# Editing an antibody Fv against a Pseudomonas DUF1652 protein

The target is a DUF1652 domain-containing protein from an unclassified Pseudomonas.

Target sequence: MFSLSYIRRTLEKSFAPLACECTVGADARLTVRIFDRDTGRVDLVVTGITIEKLRSAEAVAKMVDELRYEIDGNTLRAAQVAE

Starting Fv, numbered sequentially along each chain: VH: EVQLVESGGDLVKPGGSLKLSCAASRFTFSEYSMSWVRQTPDKRLEWVATILALFGTTYYPDSVKGRFTISRDNAKNTLYLQMSSLRSEDTAMYYCAREDGQNLMYWGQGTSVTVSS VL: DVVMTQTPLSLPVSLGDQASISCRSSQSLVNSQGNNLLHWYLQKPGQSPKVLMYKASNRYSGVSDRFSGSGSGTDFTLKISRVEAEDLGVYFCSQNLGGSHTFGAGTKLELK

In silico complex, binder last:
Amino acid sequence: MFSLSYIRRTLEKSFAPLACECTVGADARLTVRIFDRDTGRVDLVVTGITIEKLRSAEAVAKMVDELRYEIDGNTLRAAQVAE
Amino acid sequence: EVQLVESGGDLVKPGGSLKLSCAASRFTFSEYSMSWVRQTPDKRLEWVATILALFGTTYYPDSVKGRFTISRDNAKNTLYLQMSSLRSEDTAMYYCAREDGQNLMYWGQGTSVTVSS
Amino acid sequence: DVVMTQTPLSLPVSLGDQASISCRSSQSLVNSQGNNLLHWYLQKPGQSPKVLMYKASNRYSGVSDRFSGSGSGTDFTLKISRVEAEDLGVYFCSQNLGGSHTFGAGTKLELK
Repeated sequence: MFSLSYIRRTLEKSFAPLACECTVGADARLTVRIFDRDTGRVDLVVTGITIEKLRSAEAVAKMVDELRYEIDGNTLRAAQVAE
Repeated sequence: EVQLVESGGDLVKPGGSLKLSCAASRFTFSEYSMSWVRQTPDKRLEWVATILALFGTTYYPDSVKGRFTISRDNAKNTLYLQMSSLRSEDTAMYYCAREDGQNLMYWGQGTSVTVSS
Repeated sequence: DVVMTQTPLSLPVSLGDQASISCRSSQSLVNSQGNNLLHWYLQKPGQSPKVLMYKASNRYSGVSDRFSGSGSGTDFTLKISRVEAEDLGVYFCSQNLGGSHTFGAGTKLELK
């Protein structure tokens, strides 16, 4: 069946070389943390993801797309501030 | 095949309000991020709003931020755009579009909004 | 904001000609996955825009192999190897890095 291990592997592959941590709380909600392994800089934290909606490879791929929207947006905004 | 039908376009005065709808069919609406894009009379395309499917995050350009609100009703397979404080430069054909991955794969036929004194 | 500059704005051709359209962005369009988030749309007369190319060089399903896209970072090109009547219309490049979209001004491909 669809598993947290699959979600973790997919995130790790999709966001390499960034590190990804997935944890499931007592409320059956997923927290995804994406960070730079070398510096510890946290690039994104998303909480409260309903794991029941992640029951197919397609659903996980769509979650990856939304996480990428957020990370790319954060990167773009940080670059604009640094100018 | 994906079908998107926009409605609610009208002639309104500056400062007015208008709510656009987009009826979605032939796909699982709740699984897709959706956007509004407008085409001004000079034929330029301007993105005006996006709503993410899973997270529900909304994005707007500075030109409409604070005046436009994108929303969706997944039970009705309908996307909305609430527009307020309308200006003459908001005059355009408004398209609803479905995101596939990170691009606007499917577009409706549009609904026309005219903001004029 | 990311500015997209498209040239030429008008491209008169004869059927059978090669055509080339340029798109330049004010910032790199490479995302965190290493993809160029640059897309091409064609709007035929009386129709809404339709995706033609995505991620710079990938043709959408059903698009003729006469279309090719190239470029990386800030400079991108769409080429049509042999223009046919069904290719006429307005071509837009766009970017969607970071969840926002901006479009080039369009290139009208039209008969001489």

All structures and binding changes here are computational predictions, and none has been checked by measurement.

## Variant 1: VH E31L

For binding to the target, E to L at VH position 31 is predicted to be beneficial. In CDR-H1, VH E31 forms a salt bridge with target K62. The leucine gives that up and rests against target E58 and A59 on the same helix. It probably gains by adding nonpolar contact while removing a negative charge near target E58.

Hydrogen bonds also appear from VH Y32 to target E58 and from VL N31 to target D72, while one from VH E99 to target Y69 goes. This becomes the current lead.

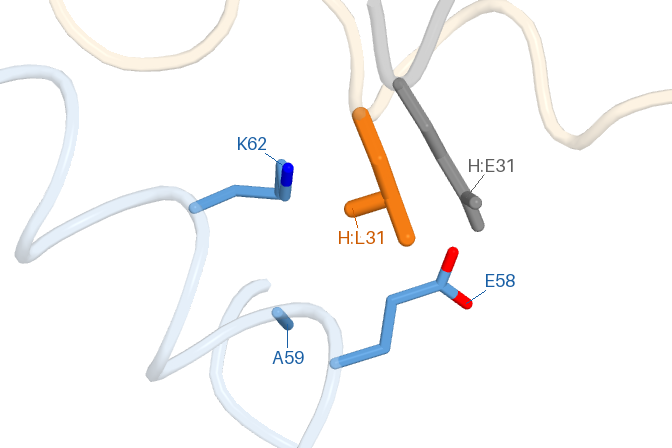
VH E31L beside target E58, A59 and K62, with the old side chain gray, the new one orange and target residues blue. These views use one predicted model apiece and draw its polar contacts as dashes; the text goes by what most predictions agree on, which may be fewer bonds.

## Variant 2: VH T57Y and VL L97R

After T to Y at VH position 57 and L to R at VL position 97, the binder is expected to bind tighter. VH Y57, in CDR-H2, trades threonine's hydrogen bond to target E70 for packing against that residue. VL R97, in CDR-L3, keeps leucine's contact with target L76 and hydrogen bonds to the backbone of target D72, where leucine only packed.

Either the broad ring or the new hydrogen bond donor could be responsible. Both edits go into the current lead.

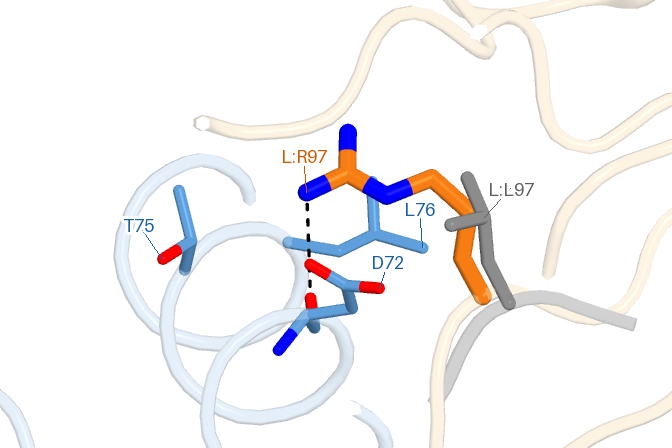
VL L97R with target D72, T75 and L76.

## Variant 3: VH L52I and F55Y

If the edits are L to I at VH position 52 and F to Y at VH position 55, the binder is predicted to bind far less strongly. In the current lead's CDR-H2, VH L52 lies against target Y69 and E70, and VH F55 fills a hydrophobic patch made by target V46, I49, M63 and L67.

The variant cannot be placed reliably on the target, so there are no new contacts to read. A buried hydroxyl or isoleucine's branching near the backbone might spoil the fit.

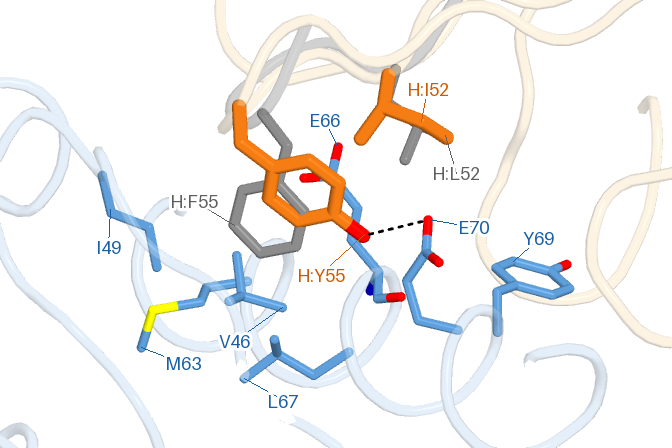
VH F55Y and L52I with target V46, I49, M63, L67, Y69 and E70.

## Variant 4: VL G99F

For this binder, G to F at VL position 99 hinders predicted binding. This CDR-L3 residue keeps its backbone hydrogen bond to target Y69, and the ring adds packing against target Y69, E70, G73 and R77. Those contacts don't explain the loss, and the current lead keeps its glycine.

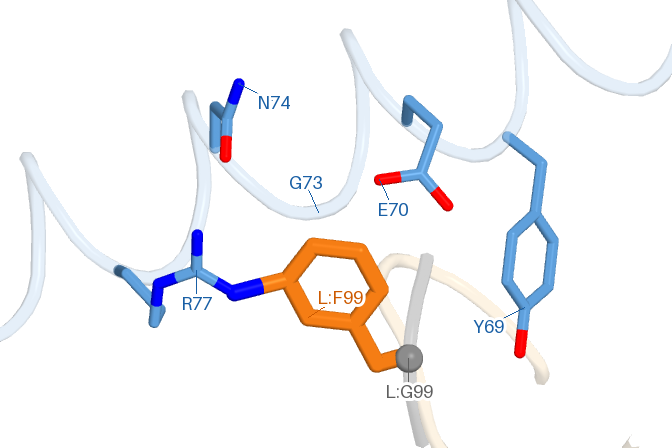
VL G99F with target Y69, E70, G73, N74 and R77.

## Variant 5: VH L31E and VL R97L

If I had to sum up the prediction for L to E at VH position 31 plus R to L at VL position 97, it'd be much worse. Both edits restore starting residues. VH E31 touches target K62 but brings its charge close to target E58, which loses its hydrogen bond from VH Y32. VL L97 sits against target D72 without arginine's bond to the backbone.

Charge repulsion plausibly contributes, though the two reversions can't be separated.

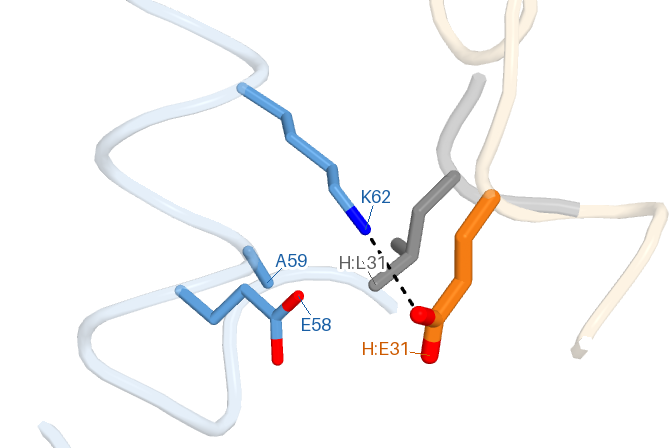
VH L31E with target E58, A59 and K62.

## Variant 6: VH L31G

By the model's reckoning, the variant with L to G at VH position 31 is a far weaker binder than the current lead. Glycine loses the packing against target E58 and A59 and only grazes target K62. VH L54 also stops packing against target E66.

This suggests that leucine does more than replace an acid: its bulk seems to matter, and glycine may also loosen the loop.

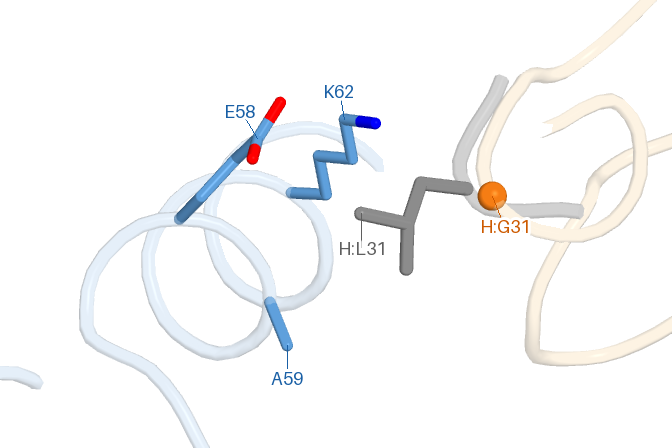
VH L31G with target E58, A59 and K62.

## Variant 7: VH Y32I

For binding to the target, Y to I at VH position 32 is computed to be roughly neutral. Isoleucine still leans on target K62 but cannot make tyrosine's hydrogen bond to target E58, so that bond looks dispensable. The current lead retains tyrosine.

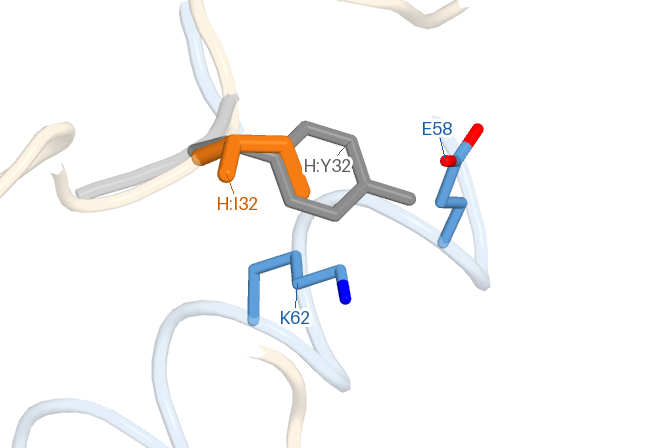
VH Y32I with target E58 and K62.

## Variant 8: VH L54A and VL S32R

After L to A at VH position 54 and S to R at VL position 32, the binder is expected to bind far more loosely. VH L54 nestles among target K53, K62, M63 and E66, while VL S32, in CDR-L1, just brushes target I71 and D72.

No trustworthy bound structure emerges for the variant. Alanine may leave a gap, or arginine may crowd the interface, but either is a guess.

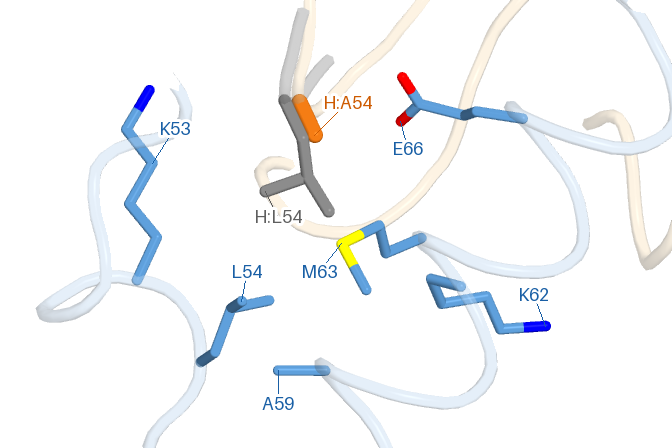
VH L54A with target K53, A59, K62, M63 and E66.

## Variant 9: VH Y32K and L54R

If this binder takes Y to K at VH position 32 and L to R at VH position 54, it is predicted to bind much less strongly. It also docks differently. VH K32 leaves target E58 and K62 and hardly reaches target L76 and E83. VH R54 ends up forming a salt bridge with target D43, close to the like charge of target R41.

The original site may not tolerate this pair of positive charges. A new salt bridge means little when the whole binder has moved.

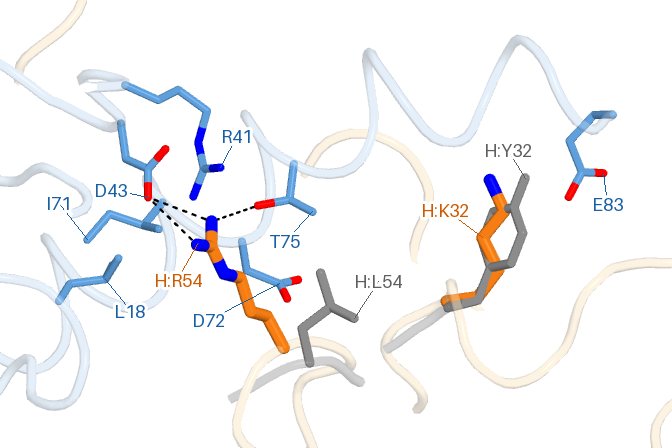
VH L54R and Y32K, with the old binder laid onto the new pose, near target L18, R41, D43, D72, T75 and E83.

## Variant 10: VH F55H and VL Q27N

For this binder, F to H at VH position 55 with Q to N at VL position 27 severely hinders modelled binding. Histidine hydrogen bonds to target E70, but of the hydrophobic patch it retains only target V46. The shorter VL N27 loses glutamine's hydrogen bond to target Q80.

A smaller, polar ring on a greasy surface is my main suspect, although the VL edit may share the blame.

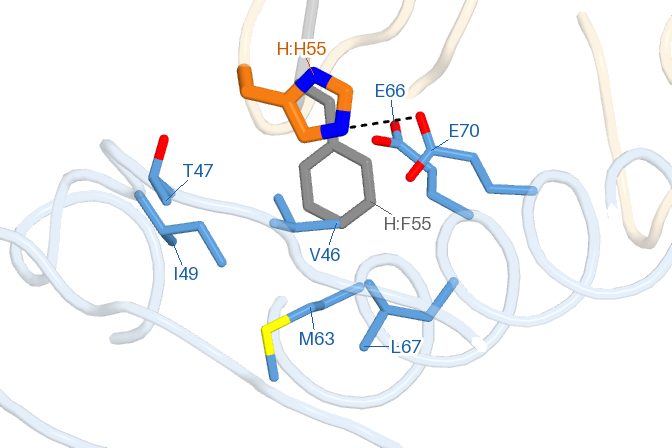
VH F55H with target V46, I49, M63, E66, L67 and E70.

## Variant 11: VH E99L and VL Q33N

In a word, the prediction for E to L at VH position 99 plus Q to N at VL position 33 is better. In CDR-H3, VH E99 scarcely meets target Y69, whereas leucine packs against it. VL N33 stays against target R68 but lacks glutamine's hydrogen bond. Its neighbour VL S32 now bonds to target R68 and, through its backbone, to target D72.

Leucine plausibly suits an aromatic residue on an acidic helix better than glutamate does, but neither edit is tested alone. Both join the current lead.

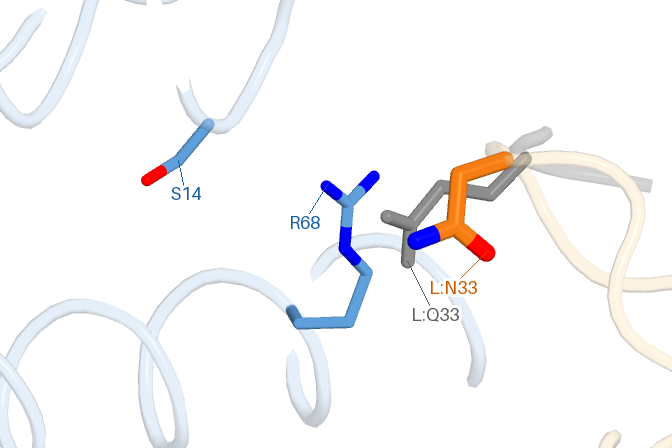
VL Q33N with target S14 and R68.

## Variant 12: VH S33E

The model rates the variant with S to E at VH position 33 a much weaker binder than the current lead. Serine makes only glancing contact with target E66, while glutamate presses a second negative charge against it, so repulsion is the likely cause. VH Y59 and L99 also lose packing against target E70 and Y69 respectively, and VH Q102 loses its hydrogen bond to target D72.

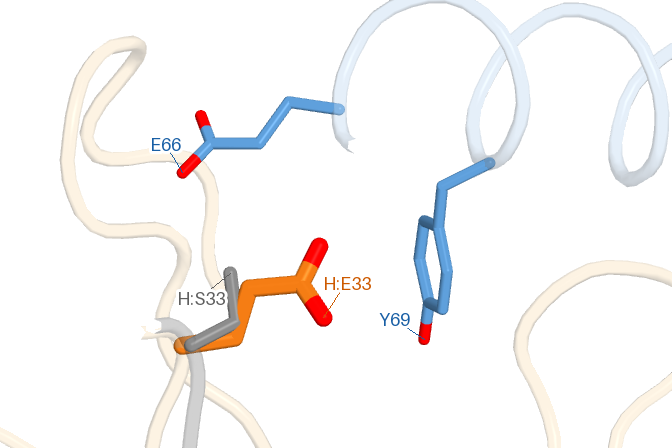
VH S33E with target E66 and Y69.

## Variant 13: VH S33K and Y57Q

For binding to the target, S to K at VH position 33 with Y to Q at VH position 57 is predicted to be detrimental. Lysine gains a salt bridge to target D65 and lies along target E66 and Y69. However, VH Y57 in the current lead covers target E70, A79, Q80 and V81 and hydrogen bonds to the backbone of the last two. Glutamine merely skims target E70.

Losing the tyrosine may outweigh the salt bridge, and lysine's own effect remains unknown.

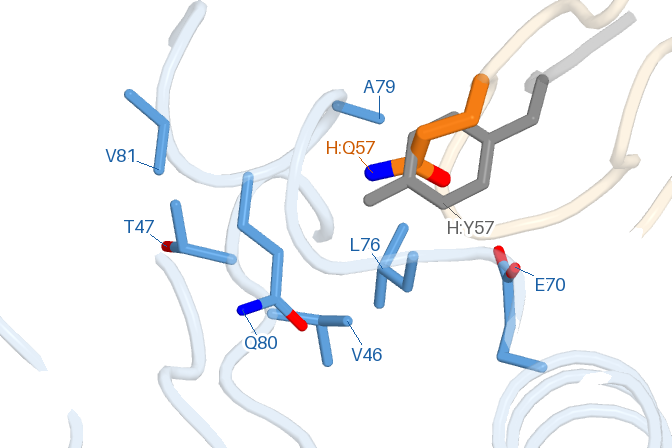
VH Y57Q with target E70, A79, Q80 and V81.

## Variant 14: VH L52P and VL R97K

After L to P at VH position 52 and R to K at VL position 97, expected binding is far looser. Proline gives up leucine's packing against target Y69 and E70, and lysine fails to keep arginine's hydrogen bond to the target D72 backbone. VH F55 also slips off target M63, which hints that proline distorts CDR-H2, though either edit could be costly.

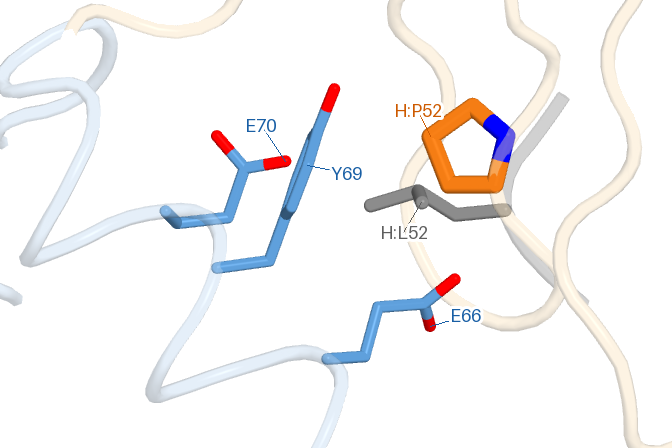
VH L52P with target E66, Y69 and E70.

## Variant 15: VL G99F

If the current lead takes G to F at VL position 99, it is predicted to bind about as strongly. Glycine has little contact here, while phenylalanine makes a backbone hydrogen bond to target Y69 and spreads over target Y69, E70, G73, N74 and R77. VH Y59 loses its packing against target E70.

The same edit hurt in variant 4, so its effect seems to depend on the background. The extra contact pays off in neither case, and glycine stays.

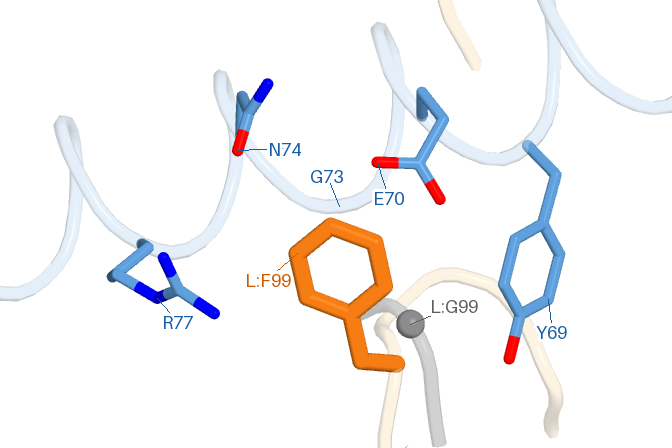
VL G99F beside target Y69, E70, G73, N74 and R77.

## Variant 16: VH L99F

For this binder, L to F at VH position 99 is modelled as about binding-neutral. Both side chains rest on target Y69. The variant gains hydrogen bonds from the VH F99 backbone to target K62, VH S33 to target E66 and VH T50 to target Y69, but VH Q102 and VL S32 lose theirs to target D72. These changes may cancel out, and leucine is kept.

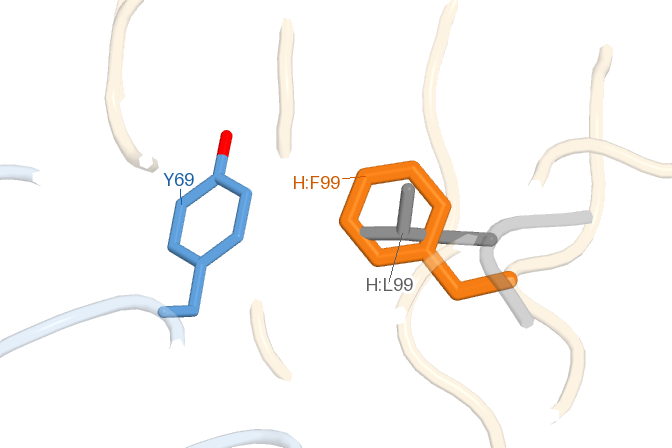
VH L99F with target Y69.

## The resulting design and what the target wants

The best design is variant 11, predicted to bind far better than the start. It carries VH E31L, T57Y and E99L with VL Q33N and L97R.

Final sequence: VH: EVQLVESGGDLVKPGGSLKLSCAASRFTFSLYSMSWVRQTPDKRLEWVATILALFGYTYYPDSVKGRFTISRDNAKNTLYLQMSSLRSEDTAMYYCARLDGQNLMYWGQGTSVTVSS VL: DVVMTQTPLSLPVSLGDQASISCRSSQSLVNSNGNNLLHWYLQKPGQSPKVLMYKASNRYSGVSDRFSGSGSGTDFTLKISRVEAEDLGVYFCSQNRGGSHTFGAGTKLELK

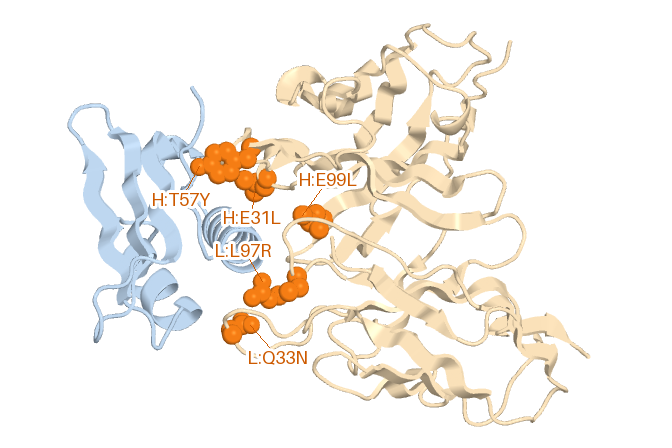
The whole final complex, with the target pale blue, the binder pale orange and side chains that differ from the start as orange spheres.

The predictions favor an interface built around CDR-H2. VH F55 covers the hydrophobic patch at target V46, I49, M63 and L67, flanked by VH L52 and L54, while the backbone of VH residues 53 to 55 hydrogen bonds to target E66. VH Y57 extends the contact to the target loop from A79 to V81.

Along the target's acidic helix, they favor leucine at VH 31 and either leucine or phenylalanine at VH 99, while VH 32 accepts tyrosine or isoleucine. Target D72 takes hydrogen bonds from VH Q102 and VL N31, S32 and R97.

The clearest things to avoid are glutamate at VH 31 or 33 and glycine at VH 31. Phenylalanine at VL 99 brings no predicted gain. Every variant altering VH L52, L54 or F55 fares far worse, though always with two edits at once, so the predictions favor leaving that hydrophobic cluster intact.